# Designing a minibinder for a MarR-family regulator

This site on a MarR-family DNA-binding transcriptional regulator from Oceanospirillaceae poses a mixed chemical problem: nonpolar side chains that need shielding from water lie beside positively charged lysines and arginines. A 67-residue minibinder meets this surface with its second and third helices.

Target sequence: MNDKHATQDTKEQHLDLSHYFPYQLATLDTAVSQSISQLYSGRFNLNRQEWRIMAALGNTNAMSAKEIAAHCNLEKMQVSRTISRLRDSELIHQQEDHDDRRYTRLSLTEKGRGIYKKLVPLILAREAFILSALSDEELHQLLGLMEKIRHKALELQQWG

Starting binder: MTKEELIKKAKEVVSKAKKGEYTFEELDDAASDVEDEVAELDSSLDMKELYKLLFELSIIYDKYKNQ

This is the structural model for those sequences.
Amino acid sequence: MNDKHATQDTKEQHLDLSHYFPYQLATLDTAVSQSISQLYSGRFNLNRQEWRIMAALGNTNAMSAKEIAAHCNLEKMQVSRTISRLRDSELIHQQEDHDDRRYTRLSLTEKGRGIYKKLVPLILAREAFILSALSDEELHQLLGLMEKIRHKALELQQWG
Amino acid sequence: MTKEELIKKAKEVVSKAKKGEYTFEELDDAASDVEDEVAELDSSLDMKELYKLLFELSIIYDKYKNQ
């Protein structure tokens, strides 16, 4: 039964997606990330997960797969598959930890290091262009505000 | 190569590319040389001008590649 009078002037709460903060963050991430991702995908045939792992290993001499998963915010299965592809492309070494065979250590090969070194300044140049929409002061303030929001969100996780 | 020399080289590559003086292969080689030299610079240097030139070069490179 449809009752037109029962629905008149009824006001329901609605989620306006364009003003919903998680959606705004996702939209911004997409806009910022697309031109940067063209650098590693178009020139070196790397996907985003592969680049994240290479970037983590570029800053550190060696990492375990567990450390990579935590550092890159990637799930274990995704890390495992991505490591396999990077190893097959000869961009990373994998060696077993002799003290505990269940832990492996990963590092960039010379080839992987070469790609990392070439990509970093290109990525930083694109980031600098995007961030040039802001003054240095505005950028500093934005980063501080982002950190405040991150900490508040993490409080919910700790309460559980 | 010094930062100042590399800025001059990068400007020259950008200028020639805008004038259409490169084939794609020639631009690819020239851009790669600039990028490799930038990668070897001391990370403590002020990189603002070089990053502007690298960005400009990367946009021009993408235009050539898509022709």

Each step mutates the best design so far. All structures and changes in binding come from computation, not measurement.

## 1. Phe55Trp

Phe55Trp, in binder helix 3, is predicted to be strongly deleterious. The phenylalanine rests against target Arg126 and Phe129, whereas the tryptophan variant has no reliable pose. The larger ring may not fit there, and Phe55 stays.

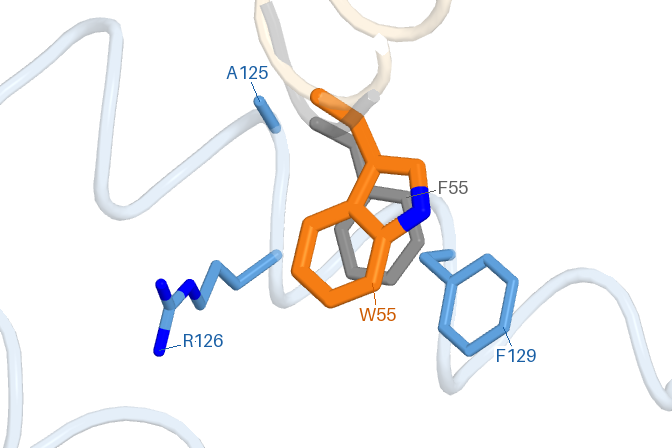
Phe55Trp beside target Ala125, Arg126 and Phe129, with the old side chain gray, the new one orange and target residues blue. These views use one predicted model apiece and draw its polar contacts as dashes; the text follows the consensus of the predictions, so the two can differ.

## 2. Ser58Trp

Ser58Trp ranks worse and is dropped. The serine, in helix 3, hydrogen-bonds to target Arg126. With tryptophan the binder cannot be placed confidently, perhaps because a bulky ring crowds the space around the former hydroxyl.

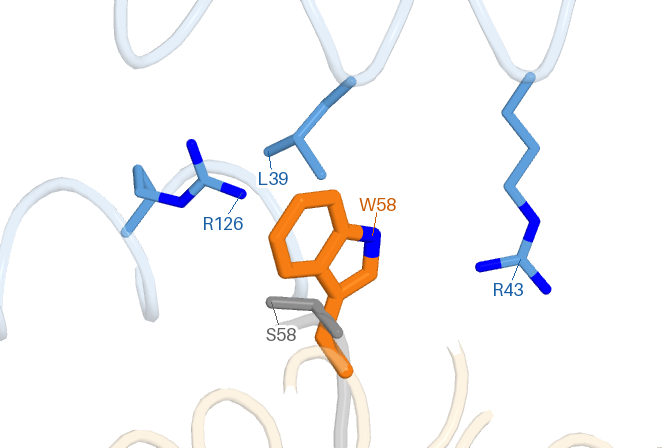
Ser58Trp with target Leu39, Arg43 and Arg126.

## 3. Glu35Val

Glu35Val, in helix 2, is predicted to be neutral. Glutamate forms a salt bridge with target Arg43 and touches Leu122, while valine lies against target Lys118 and Leu122. Nonpolar contact may offset the lost charge pair. Glu35 is retained.

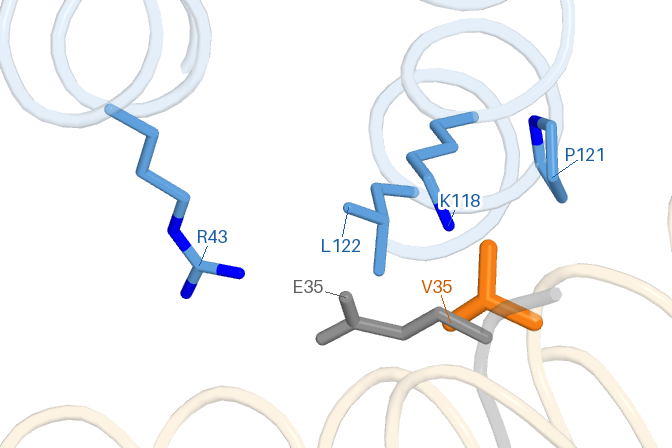
Glu35Val among target Arg43, Lys118, Pro121 and Leu122.

## 4. Ala39Val and Tyr51Phe

Together, Ala39Val and Tyr51Phe leave predicted affinity about the same. In helix 2, alanine only grazes target Lys117 and Pro121, while valine settles against Lys117. In helix 3, phenylalanine keeps tyrosine's contacts with target Pro121, Leu124 and Ala125, suggesting that the hydroxyl is dispensable. Neither mutation is kept.

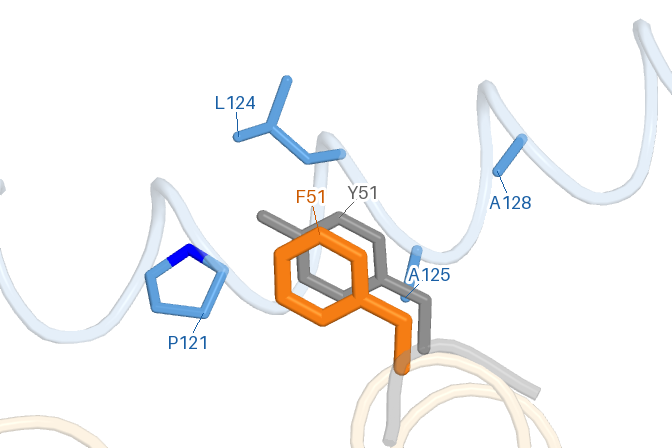
Tyr51Phe with target Pro121, Leu124, Ala125 and Ala128.

## 5. Asp36Glu

Asp36Glu ranks about level and is not adopted. This helix 2 position loses its salt bridge to target Lys118 and finds no lasting partner, while binder Ala39 gains contact with target Pro121. The changes may cancel, or the bridge may contribute little.

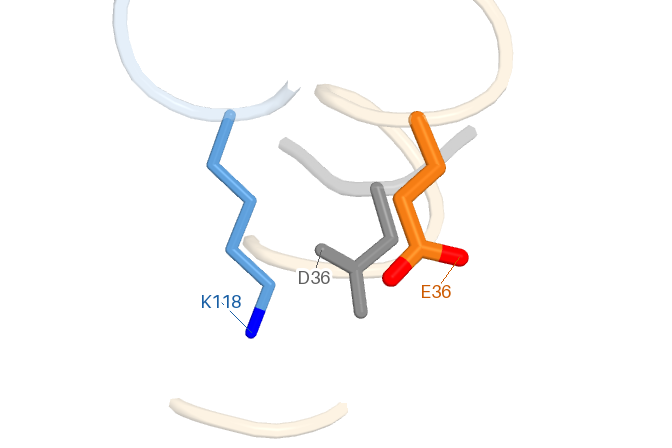
Asp36Glu near target Lys118.

## 6. Ser58Thr

Ser58Thr is predicted to boost binding. Threonine preserves the hydrogen bond from helix 3 to target Arg126 and adds contact with target Leu39. Its extra methyl group probably covers nonpolar surface without displacing the hydroxyl. This becomes the best design so far.

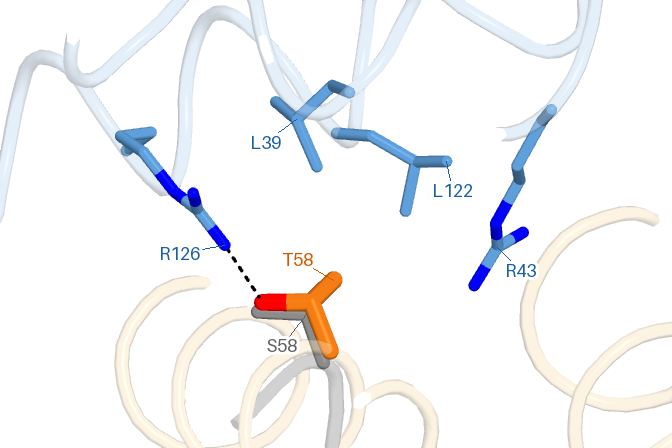
Ser58Thr among target Leu39, Arg43, Leu122 and Arg126.

## 7. Ser32Asn and Lys65Arg

With Ser32Asn and Lys65Arg, predicted affinity is much higher, and both are carried forward. In helix 2, asparagine keeps serine's hydrogen bond to target Lys118 and also bonds to target Arg43, plausibly because its amide reaches farther. In helix 3, arginine retains lysine's hydrogen bond to the backbone of target Gly42 and now also lies against that residue. This step cannot separate their contributions.

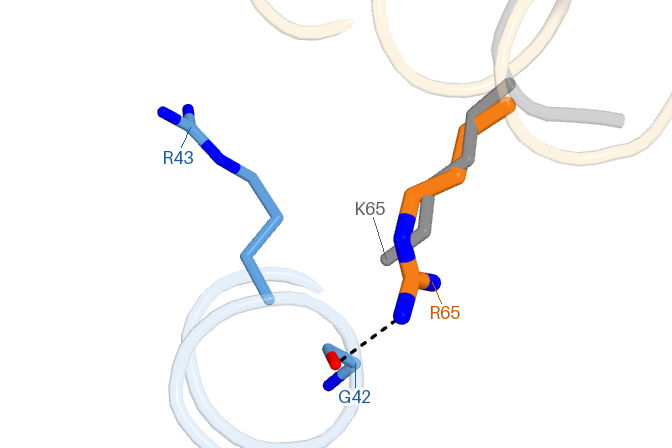
Lys65Arg beside target Gly42 and Arg43.

## 8. Asp36Leu, Leu54Glu and Tyr61Asn

The combination of Asp36Leu, Leu54Glu and Tyr61Asn ranks far worse and is discarded. Beforehand, Asp36 in helix 2 pairs with target Lys118. In helix 3, Leu54 covers target Pro121 and Leu122, and Tyr61 leans on target Arg43. The variant has no dependable pose. A charge against nonpolar surface is a plausible cost, but any of the mutations could contribute.

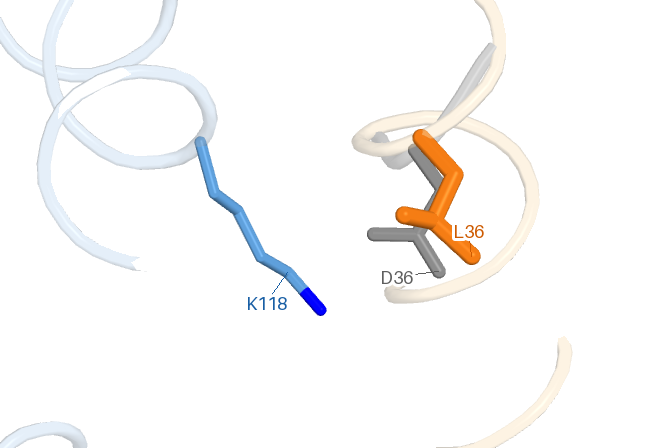
Asp36Leu near target Lys118, with the variant laid onto the earlier design's pose.

## 9. Phe55Leu and Tyr61Glu

Phe55Leu and Tyr61Glu, both in helix 3, are predicted to destabilize the complex greatly. Leucine still touches target Arg126 and Phe129, and glutamate replaces tyrosine's packing against target Arg43 with a salt bridge. However, binder Thr58 loses contact with target Leu39, and binder Arg65 loses its hydrogen bond to target Gly42. Removing the rings may unsettle the helix, and both are retained.

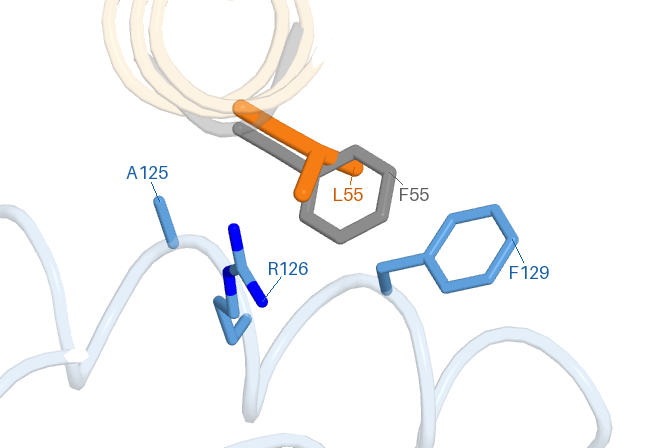
Phe55Leu with target Ala125, Arg126 and Phe129.

## 10. Val38Phe and Phe55Asp

Predicted affinity is far lower with Val38Phe and Phe55Asp, so neither is kept. Binder Val38, in helix 2, ordinarily meets target Pro121, and binder Phe55 meets target Arg126 and Phe129. No trustworthy pose emerges for the variant. Added bulk at position 38, a charge replacing the ring at 55, or both could be responsible.

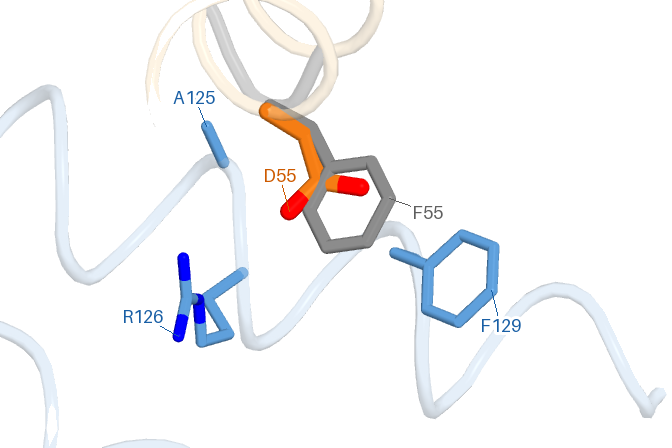
Phe55Asp overlaid on the earlier design's pose, with target Ala125, Arg126 and Phe129.

## 11. Asn32Trp and Tyr51Met

Asn32Trp with Tyr51Met is predicted to diminish binding sharply. Tryptophan trades hydrogen bonds to target Arg43 and Lys118 for packing against target Phe44 and Lys118. Methionine keeps contact with target Leu124 and Ala125 but loses Pro121. Elsewhere, binder Asp62 gains a salt bridge to target Arg126, while binder Glu35 loses its bridge to target Lys118. The losses apparently outweigh the gains, and the pair is rejected.

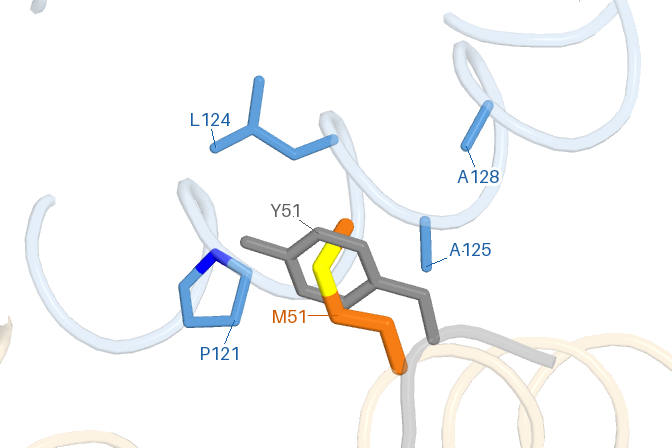
Tyr51Met beside target Pro121, Leu124, Ala125 and Ala128.

## 12. Ile59Met

Ile59Met, in helix 3, is predicted to be neutral. Either side chain only brushes target Arg126, which suggests a peripheral position. Binder Tyr51 loses contact with target Pro121 at no evident cost. Ile59 stays.

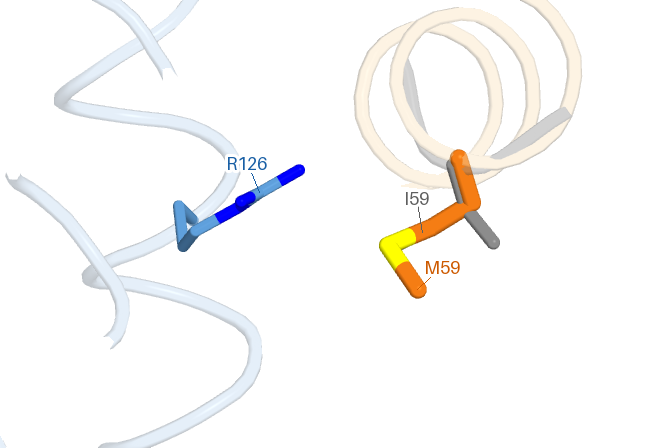
Ile59Met near target Arg126.

## 13. Asp33Glu, Ser43Gly and Asp62Glu

Asp33Glu, Ser43Gly and Asp62Glu are jointly predicted to be beneficial, and all enter the best design so far. Binder positions 33, in helix 2, and 43, in a loop, make no persistent target contact before or after. In helix 3, Asp62 scarcely reaches target Arg126, whereas the longer glutamate forms a salt bridge with it. That is a plausible explanation, although no variant isolates it.

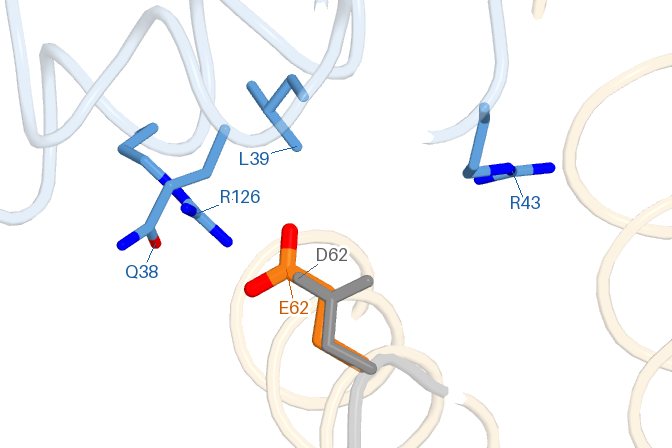
Asp62Glu with target Gln38, Leu39, Arg43 and Arg126.

## 14. Ala39Trp

Ala39Trp ranks far worse. The alanine in helix 2 now sits against target Lys117, and the tryptophan variant cannot be positioned reliably. There is probably too little room for so large a ring, and Ala39 remains.

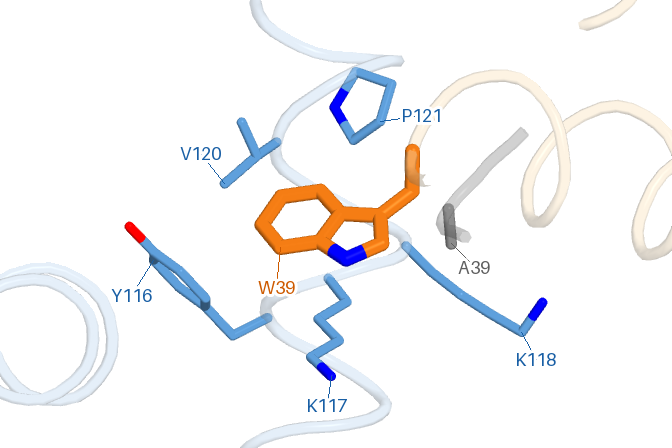
Ala39Trp among target Tyr116, Lys117, Lys118, Val120 and Pro121.

## 15. Arg65Gln

Arg65Gln leaves predicted affinity essentially unchanged and is not adopted. Arginine hydrogen-bonds to the backbone of target Gly42 and rests against Gly42 and Arg43, which glutamine merely skims. These contacts at the end of helix 3 therefore seem to add little in this design.

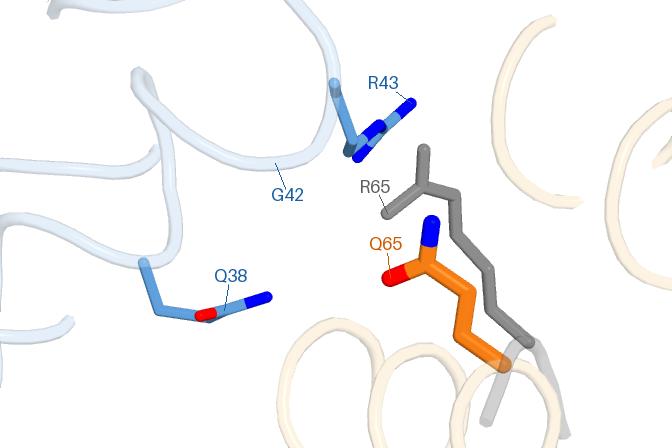
Arg65Gln beside target Gln38, Gly42 and Arg43.

## 16. Ala39Asp

Ala39Asp is predicted to be highly deleterious and is set aside. Alanine touches target Lys117, yet despite that nearby positive charge, aspartate yields no convincing pose. Together with valine's tolerance in step 4 and tryptophan's result in step 14, this suggests a snug spot suited to small nonpolar groups.

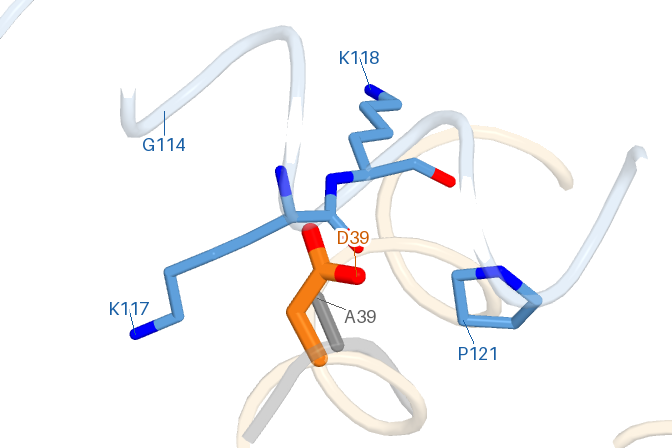
Ala39Asp placed on the earlier design's pose, with target Gly114, Lys117, Lys118 and Pro121.

## 17. Val38Phe, Ile59Ala and Glu62Phe

Val38Phe, Ile59Ala and Glu62Phe together rank much worse, and none is kept. Position 38 still contacts target Pro121, and 59 still only grazes target Arg126. Phe62 gives up the salt bridge with Arg126 to lie against target Gln38, Gly42 and Arg43, while binder Tyr51 loses target Pro121. The missing bridge or crowding near the proline could explain the result.

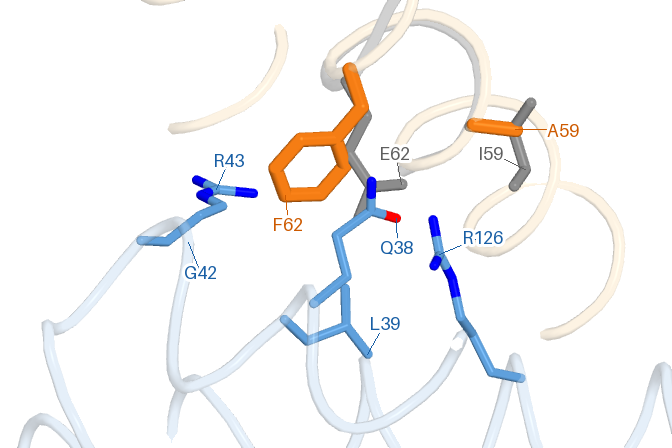
Glu62Phe and Ile59Ala with target Gln38, Leu39, Gly42, Arg43 and Arg126.

## The final design

The best design overall carries Ser32Asn, Asp33Glu, Ser43Gly, Ser58Thr, Asp62Glu and Lys65Arg. It ranks far better than the start, and its interface is predicted with confidence.

Final binder: MTKEELIKKAKEVVSKAKKGEYTFEELDDAANEVEDEVAELDGSLDMKELYKLLFELTIIYEKYRNQ

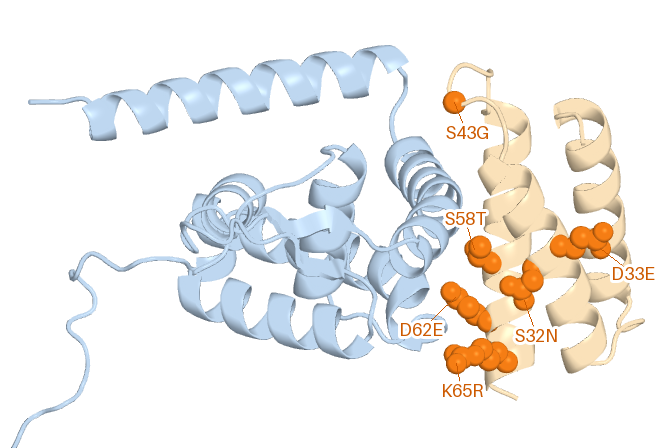
The final complex, with the target pale blue, the binder pale orange and side chains that differ from the start as orange spheres.

## What this target wants

The predictions favor a nonpolar center, with binder Val38, Tyr51, Leu54 and Phe55 covering the target helix from Pro121 to Phe129. Phenylalanine is preferred at 55, although only tryptophan is tried there alone. Tyrosine or phenylalanine appears to serve at 51. Position 39 favors a small nonpolar residue, and 58 favors threonine, which combines a hydrogen bond with compact packing.

Around this center, the predictions favor acids and hydrogen-bond acceptors facing the target's positive charges. Binder Asn32 and Glu35 engage target Arg43 and Lys118, while binder Asp36, Glu40 and Glu62 pair with target Lys118, Lys117 and Arg126, respectively. Binder positions 35, 36, 59 and 65 each tolerate a substitution, so not every modelled contact is essential.

The predictions argue against tryptophan at binder positions 39, 55 and 58, and against aspartate at 39. Less directly, the combined mutations caution against acids at 54 or 55 and large aromatic groups at 32, 38 or 62.